The target was an SRPBCC family protein from a Gammaproteobacteria bacterium.

Target sequence: MKKLDMQTTVEASPEDVWKLIGGFNTLPDWHPLVQKSDLERGGVMRRLSLLGGGSIVERLEHFSNNDRVYTYSIIDAPLPVRNFVATLKVREGKDGKGSIIEWASEFEPAAGVSESDAAKSIEEVYKSGLENLRKLFGGR

Starting binder sequence: MPALSAADFAEIRSFALTGARDDGSPEALREYARRQALLSKLAEVLEGLERGDRRARAEAERILREIARVDPEAHRKLLRFLRRRGFPVR

Modelled complex:
Amino acid sequence: MKKLDMQTTVEASPEDVWKLIGGFNTLPDWHPLVQKSDLERGGVMRRLSLLGGGSIVERLEHFSNNDRVYTYSIIDAPLPVRNFVATLKVREGKDGKGSIIEWASEFEPAAGVSESDAAKSIEEVYKSGLENLRKLFGGR
Amino acid sequence: MPALSAADFAEIRSFALTGARDDGSPEALREYARRQALLSKLAEVLEGLERGDRRARAEAERILREIARVDPEAHRKLLRFLRRRGFPVR
Repeated sequence: MKKLDMQTTVEASPEDVWKLIGGFNTLPDWHPLVQKSDLERGGVMRRLSLLGGGSIVERLEHFSNNDRVYTYSIIDAPLPVRNFVATLKVREGKDGKGSIIEWASEFEPAAGVSESDAAKSIEEVYKSGLENLRKLFGGR
Repeated sequence: MPALSAADFAEIRSFALTGARDDGSPEALREYARRQALLSKLAEVLEGLERGDRRARAEAERILREIARVDPEAHRKLLRFLRRRGFPVR
């Protein structure tokens, strides 16, 4: 079981950040690698269309507006992982100023893939998204 | 009609969260998911209205009526927001 936990700090409030990123169908609005998100199965599944082609299907596993967190799993993806679960969370920043955005996951590498290579694939996705959130919400 | 910004669409989607149950139950998850689907569809329809799609107004009003049945308070807030932005829906 490989674990990743990546985070960034932004100047915007948790409420403002959560308004953009807390919707299960809002990924195209902030993640530069995602062109489109279509909700399926009454909104518990999202089908992501990726920049450059390909798709990811994910299921919503847990959501809390009060805790500003949701958890999802990958159903189908062109990523070298299996048994993948991830959490996206927003919390107050240091001294109640700004926000910390945390994107964490647990997974196993796909057959024939090292943990390091599987982790790099996920890290690139999180880095791209978190970097853009710093631009949108005032990083550092 | 003025164009809606990305922030405006984020605000529209946020109304799904106003009165939703938040106790971690399977029922709360399904309620959140249903609300998110309705508001995502509304956002698509409102983009069509900005482009002059003649069917979009009626479809937006149909979706707003469904939101009213699910969460009357969220519906009122959403209508005020939309009317302020130049979308005179009912």

All structures and binding effects described here were predicted by computation, not measured in a laboratory.

## Design 1

Two binder mutations were made: R to K at position 13 in helix 1, and G to A at position 48 in helix 2. R13 had formed a salt bridge with target D29, while G48 had no stable target contact. The calculation favored the pair, and this design became the incumbent, the best so far and the basis for further mutation.

K13 kept the salt bridge, lay against target T26 and hydrogen-bonded to the backbone of target N25. A48 stayed off the interface. The shorter lysine may have fitted better, or alanine may have steadied the helix; the effects were not separated.

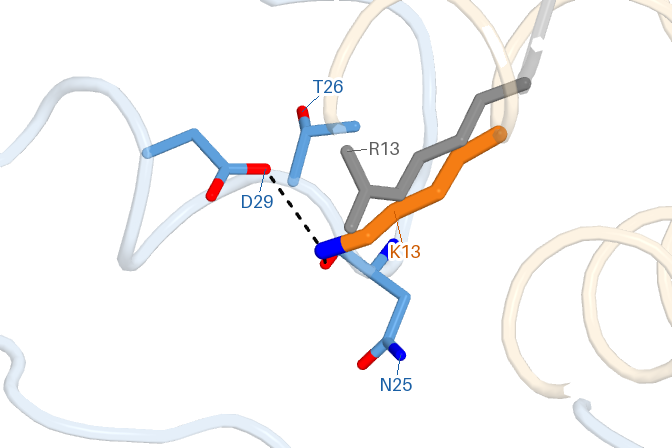
R to K at position 13, with the old side chain in gray, the new one in orange and target N25, T26 and D29 in blue. These views use one predicted model apiece and draw its polar contacts as dashes; only those that persist from model to model count as bonds in the text.

## Design 2

The mutation was A to K at position 33 in helix 2, where alanine had rested against target G43 and V44. It was strongly disfavored, and the incumbent stood. The binder could not be placed reliably on the target. Glycine lets a neighboring helix approach closely, so there was probably too little room for a long side chain.

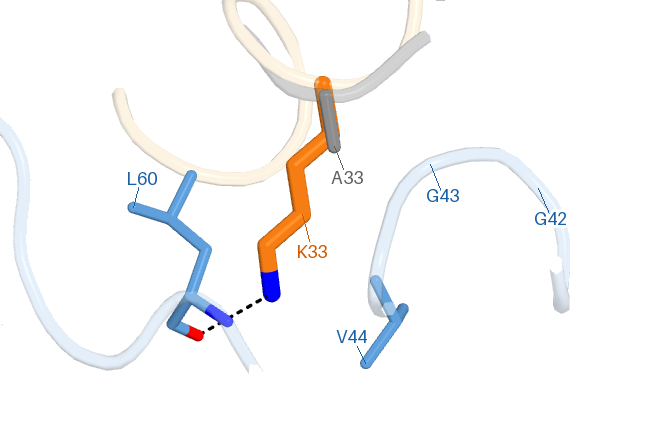
A to K at position 33, with target G42, G43, V44 and L60.

## Design 3

This design combined E to D at position 11 in helix 1 with Y to R at position 32 in helix 2. E11 had contacted target K19. Y32 had lain against target F24, L60 and F63 and hydrogen-bonded to the target backbone at G22 and F24.

The calculation strongly disfavored the pair and gave no dependable binding arrangement. A charge among those hydrophobic residues was a plausible cause, although neither mutation was tested alone.

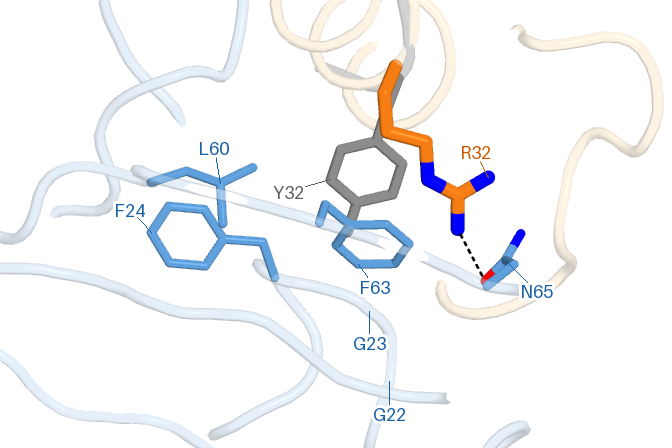
Y to R at position 32, with target residues including G22, F24, L60 and F63.

## Design 4

E to D at position 11 was paired with A to R at position 37 in helix 2. E11 had contacted target K19, and A37 had only grazed target L39, G42 and G43. The design was disfavored. D11 scarcely reached K19, and R37 settled against G42. The shorter acid, the bulky arginine or both could have been responsible.

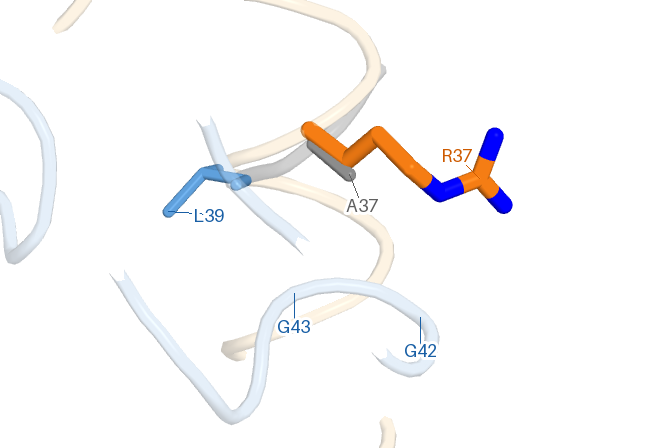
A to R at position 37, with target L39, G42 and G43.

## Design 5

The mutations were D to N at position 22, in the loop between helices 1 and 2, and A to Y at position 33. D22 had hydrogen-bonded to target S64 and N66 and to the backbone of N65 and N66; A33 had sat against target G43 and V44.

This combination was strongly disfavored, and no trustworthy complex emerged. Tyrosine may have crowded position 33, as inferred for lysine, while losing the carboxylate may have weakened the loop's hydrogen bonds.

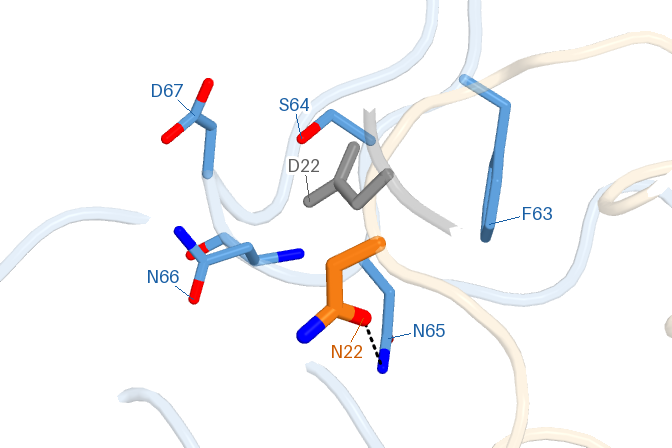
D to N at position 22, with target F63, S64, N65, N66 and D67.

## Design 6

F to N at position 9 in helix 1 accompanied A to V at position 37. F9 had made no lasting target contact, and A37 had brushed target L39, G42 and G43. Favored by the calculation, the design became the incumbent.

V37 met target L39, N9 lightly touched target D29, and binder A6 gained contact with D29, although binder E11 and Q36 lost contacts. Valine plausibly supplied a compact hydrophobic partner for leucine, but removing the phenylalanine could also have mattered.

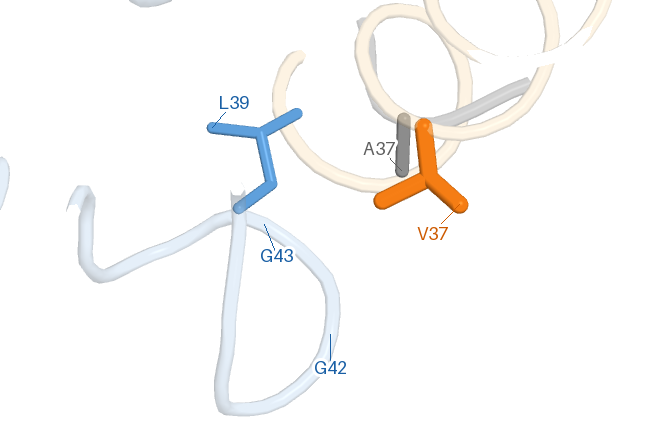
A to V at position 37, with target L39, G42 and G43.

## Design 7

The mutation was A to V at position 10 in helix 1, where alanine had touched target L20, T26 and D29. The calculation was essentially indifferent, so alanine was retained.

V10 touched only L20. Binder A6 lost target D29 and K13 lost its hydrogen bond, while binder E11, L17 and L29 gained contacts with target K19, G22 and E61, respectively. These shifts may have offset each other.

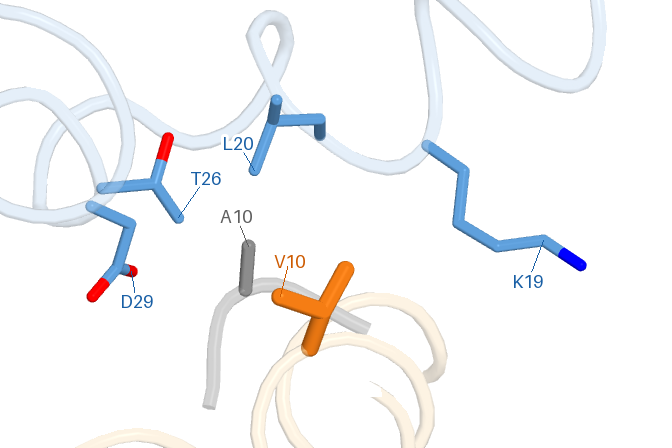
A to V at position 10, with target K19, L20, T26 and D29.

## Design 8

Helix 2 received L to P at position 29 and R to G at position 34. L29 had leaned on target L60 and H62, whereas R34 had only skimmed target G42. The pair was strongly disfavored.

P29 kept L60 but lost H62, and G34 remained marginal. In helix 1, A6 lost target D29, and A10 lost target L20 and T26. Proline and glycine both tend to destabilize helices, which could explain a disturbance reaching beyond the mutated sites.

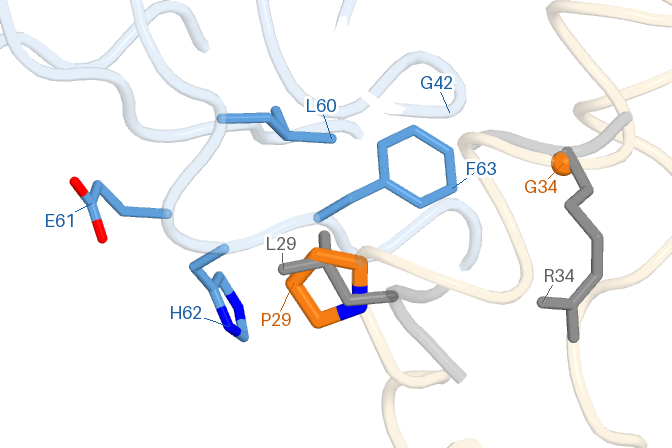
L to P at position 29 and R to G at position 34, with target G42, L60, E61, H62 and F63.

## Design 9

L to I at position 49 altered a helix 2 residue with no persistent target contact. It was neither favored nor disfavored and was not carried forward. I49 also stayed clear of the target, consistent with a conservative exchange outside the interface.

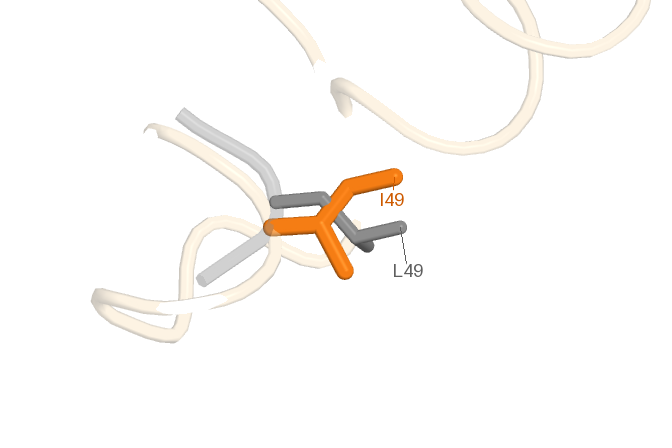
L to I at position 49, with no target residue near enough to be drawn.

## Design 10

This design carried K to L at position 13 and V to S at position 37. K13 had engaged target N25, T26 and D29, and V37 had contacted target L39. The calculation disfavored it.

L13 touched N25 and T26 but offered neither the hydrogen bond nor the salt bridge, and S37 hardly reached L39. Binder A10 also lost target T26 and D29. Gains elsewhere, including a hydrogen bond from binder N9 to D29, apparently did not compensate, though either mutation could have carried the cost.

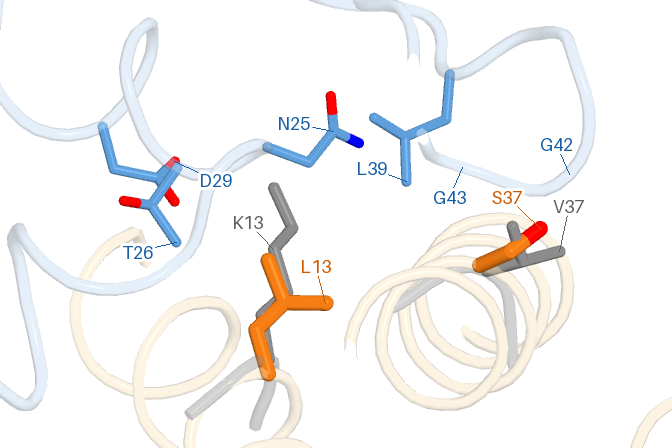
K to L at position 13 and V to S at position 37, with target residues including N25, T26, D29 and L39.

## Design 11

A to V at position 10 was combined with Y to F at position 32. A10 had touched target L20, T26 and D29; Y32 had contacted target F24, L60 and F63 and hydrogen-bonded to the target backbone. The calculation showed no clear preference, and the incumbent remained.

V10 contacted target K19 and L20. Lacking the hydroxyl, F32 lost the hydrogen bonds but kept L60 and F63. Since valine alone had been neutral, the hydroxyl appeared dispensable.

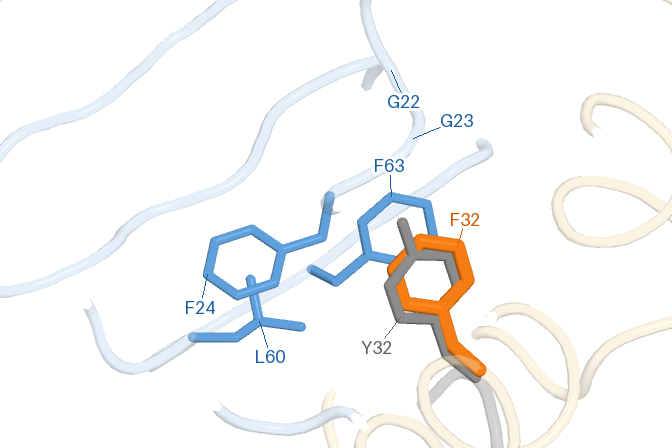
Y to F at position 32, with target G22, G23, F24, L60 and F63.

## Design 12

The mutation was E to Q at position 47 in helix 2, where glutamate had no stable contact with the target. The calculation favored it, making this the incumbent.

Q47 also made no stable contact. Elsewhere, binder L17 regained target N65, and binder Q36 exchanged target G23 for N25 and L39. Removing a negative charge may have acted indirectly, but no contact at position 47 explained the result.

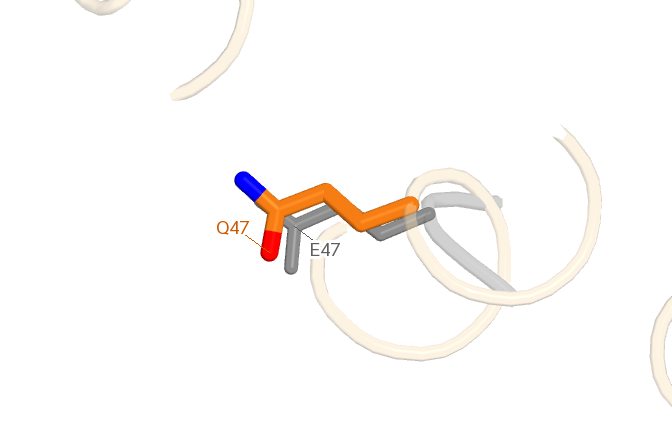
E to Q at position 47, with no target residue near enough to be drawn.

## Design 13

A to L at position 20 in the loop was paired with R to L at position 35 in helix 2. Neither original residue had consistently touched the target. The design was disfavored.

Neither leucine engaged the target, and the mixed gains and losses elsewhere offered no clear explanation. Added hydrophobic surface or altered packing within the binder may have contributed.

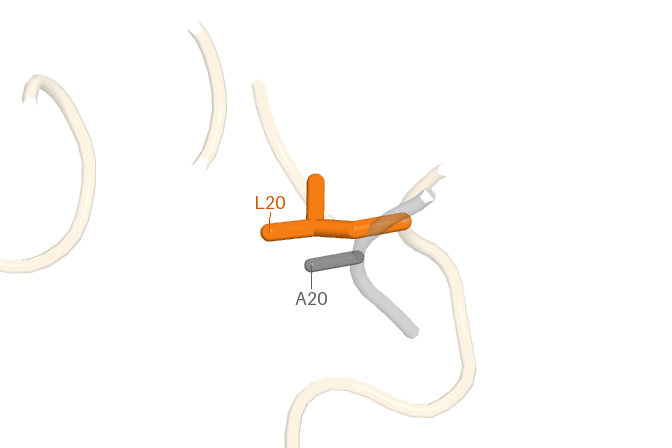
A to L at position 20, with no target residue near enough to be drawn.

## Design 14

Helix 2 received A to W at position 33 and S to N at position 40. A33 had rested on target G43 and V44, and S40 had hydrogen-bonded to target N25. The calculation strongly disfavored the combination.

Both new residues kept those interactions, and N40 also pressed against target N25 and L39. However, binder L29 lost target H62, and binder V37 shifted from target L39 to G42. Tryptophan probably displaced the helix, in line with the other large residues tried there, although N40 could not be excluded as a cause.

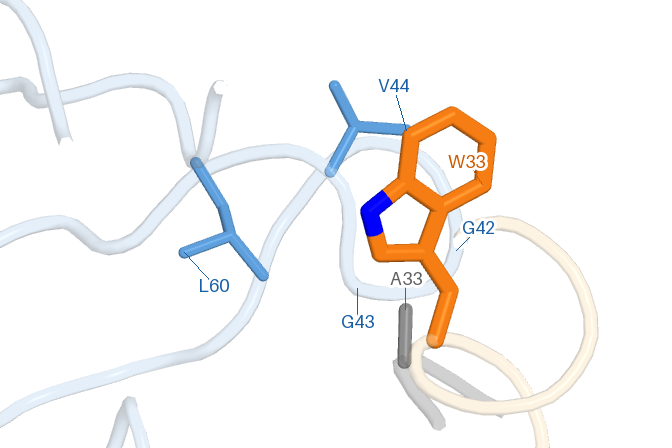
A to W at position 33, with target G42, G43, V44 and L60.

## Design 15

The mutations were Y to I at position 32 and R to T at position 34. Y32 had engaged target G22, F24, L60 and F63, while R34 had grazed target G42. The design was neither favored nor disfavored, and was not adopted.

I32 retained only F63, and T34 stayed peripheral. Alongside the phenylalanine and arginine results, this suggested that hydrophobic character mattered more at position 32 than a ring or hydrogen bonds.

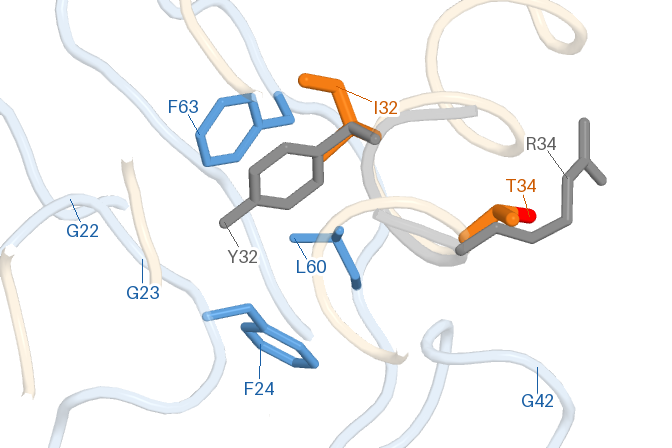
Y to I at position 32 and R to T at position 34, with target residues including F24, G42, L60 and F63.

## Design 16

A to R at position 10 replaced the alanine lying against target L20, T26 and D29. It was disfavored by the calculation.

R10 kept L20 and D29, and binder L17 gained contacts, but binder K13 lost both its hydrogen bond to target N25 and its contact with T26. Valine had removed that hydrogen bond without penalty, so arginine's greater length, or its charge near binder K13 and target K19, was the likelier cause.

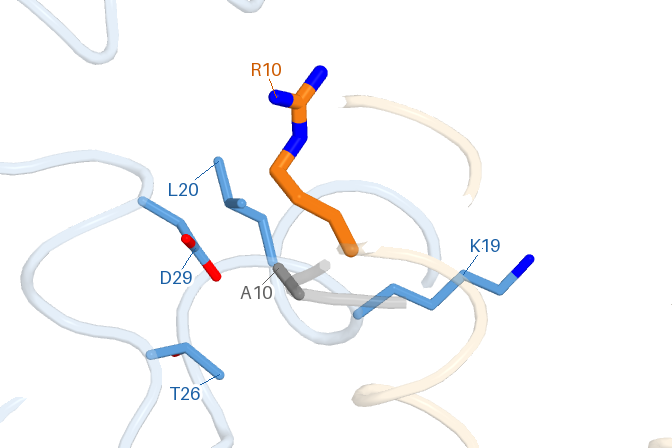
A to R at position 10, with target K19, L20, T26 and D29.

## What the predictions favored

Design 12 was the overall best and was strongly favored over the start, with a confidently predicted interface. It carried F to N at position 9, R to K at position 13, A to V at position 37, E to Q at position 47 and G to A at position 48.

Final binder sequence: MPALSAADNAEIKSFALTGARDDGSPEALREYARRQVLLSKLAEVLQALERGDRRARAEAERILREIARVDPEAHRKLLRFLRRRGFPVR

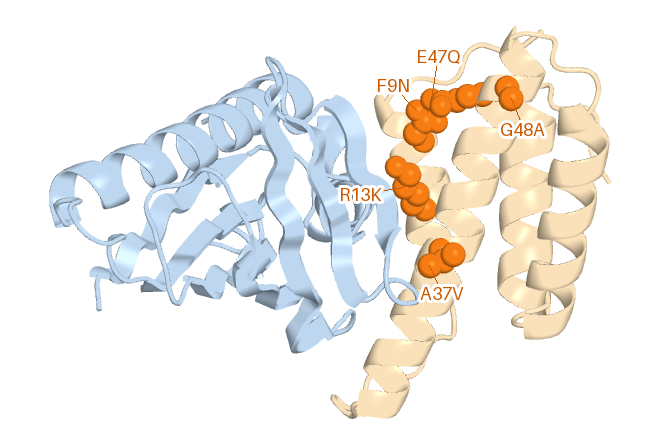
The whole final complex, with the target in pale blue, the binder in pale orange and side chains that differ from the start as orange spheres.

The modelled interface rested on two binder helices and their connecting loop. In helix 1, the predictions favored a compact residue at position 10 against target L20, and a positive side chain at 13 beside target D29. Binder E11 paired with target K19, L17 met target F63 and N65, and D22 hydrogen-bonded to target S64 through N66, although none of these was mutated alone.

In helix 2, the preferred designs had leucine at 29 and a hydrophobic residue at 32 for the target patch around L60 and F63. They also had alanine at 33 against target G43 and V44, valine at 37 against target L39, and serine at 40 bonded to target N25.

The clearest features to avoid were a large side chain at 33 and arginine at 10. On the less direct evidence of paired mutations, the predictions also argued against a charge at 32, loss of charge at 13 or 22, and helix-breaking residues at 29 and 34.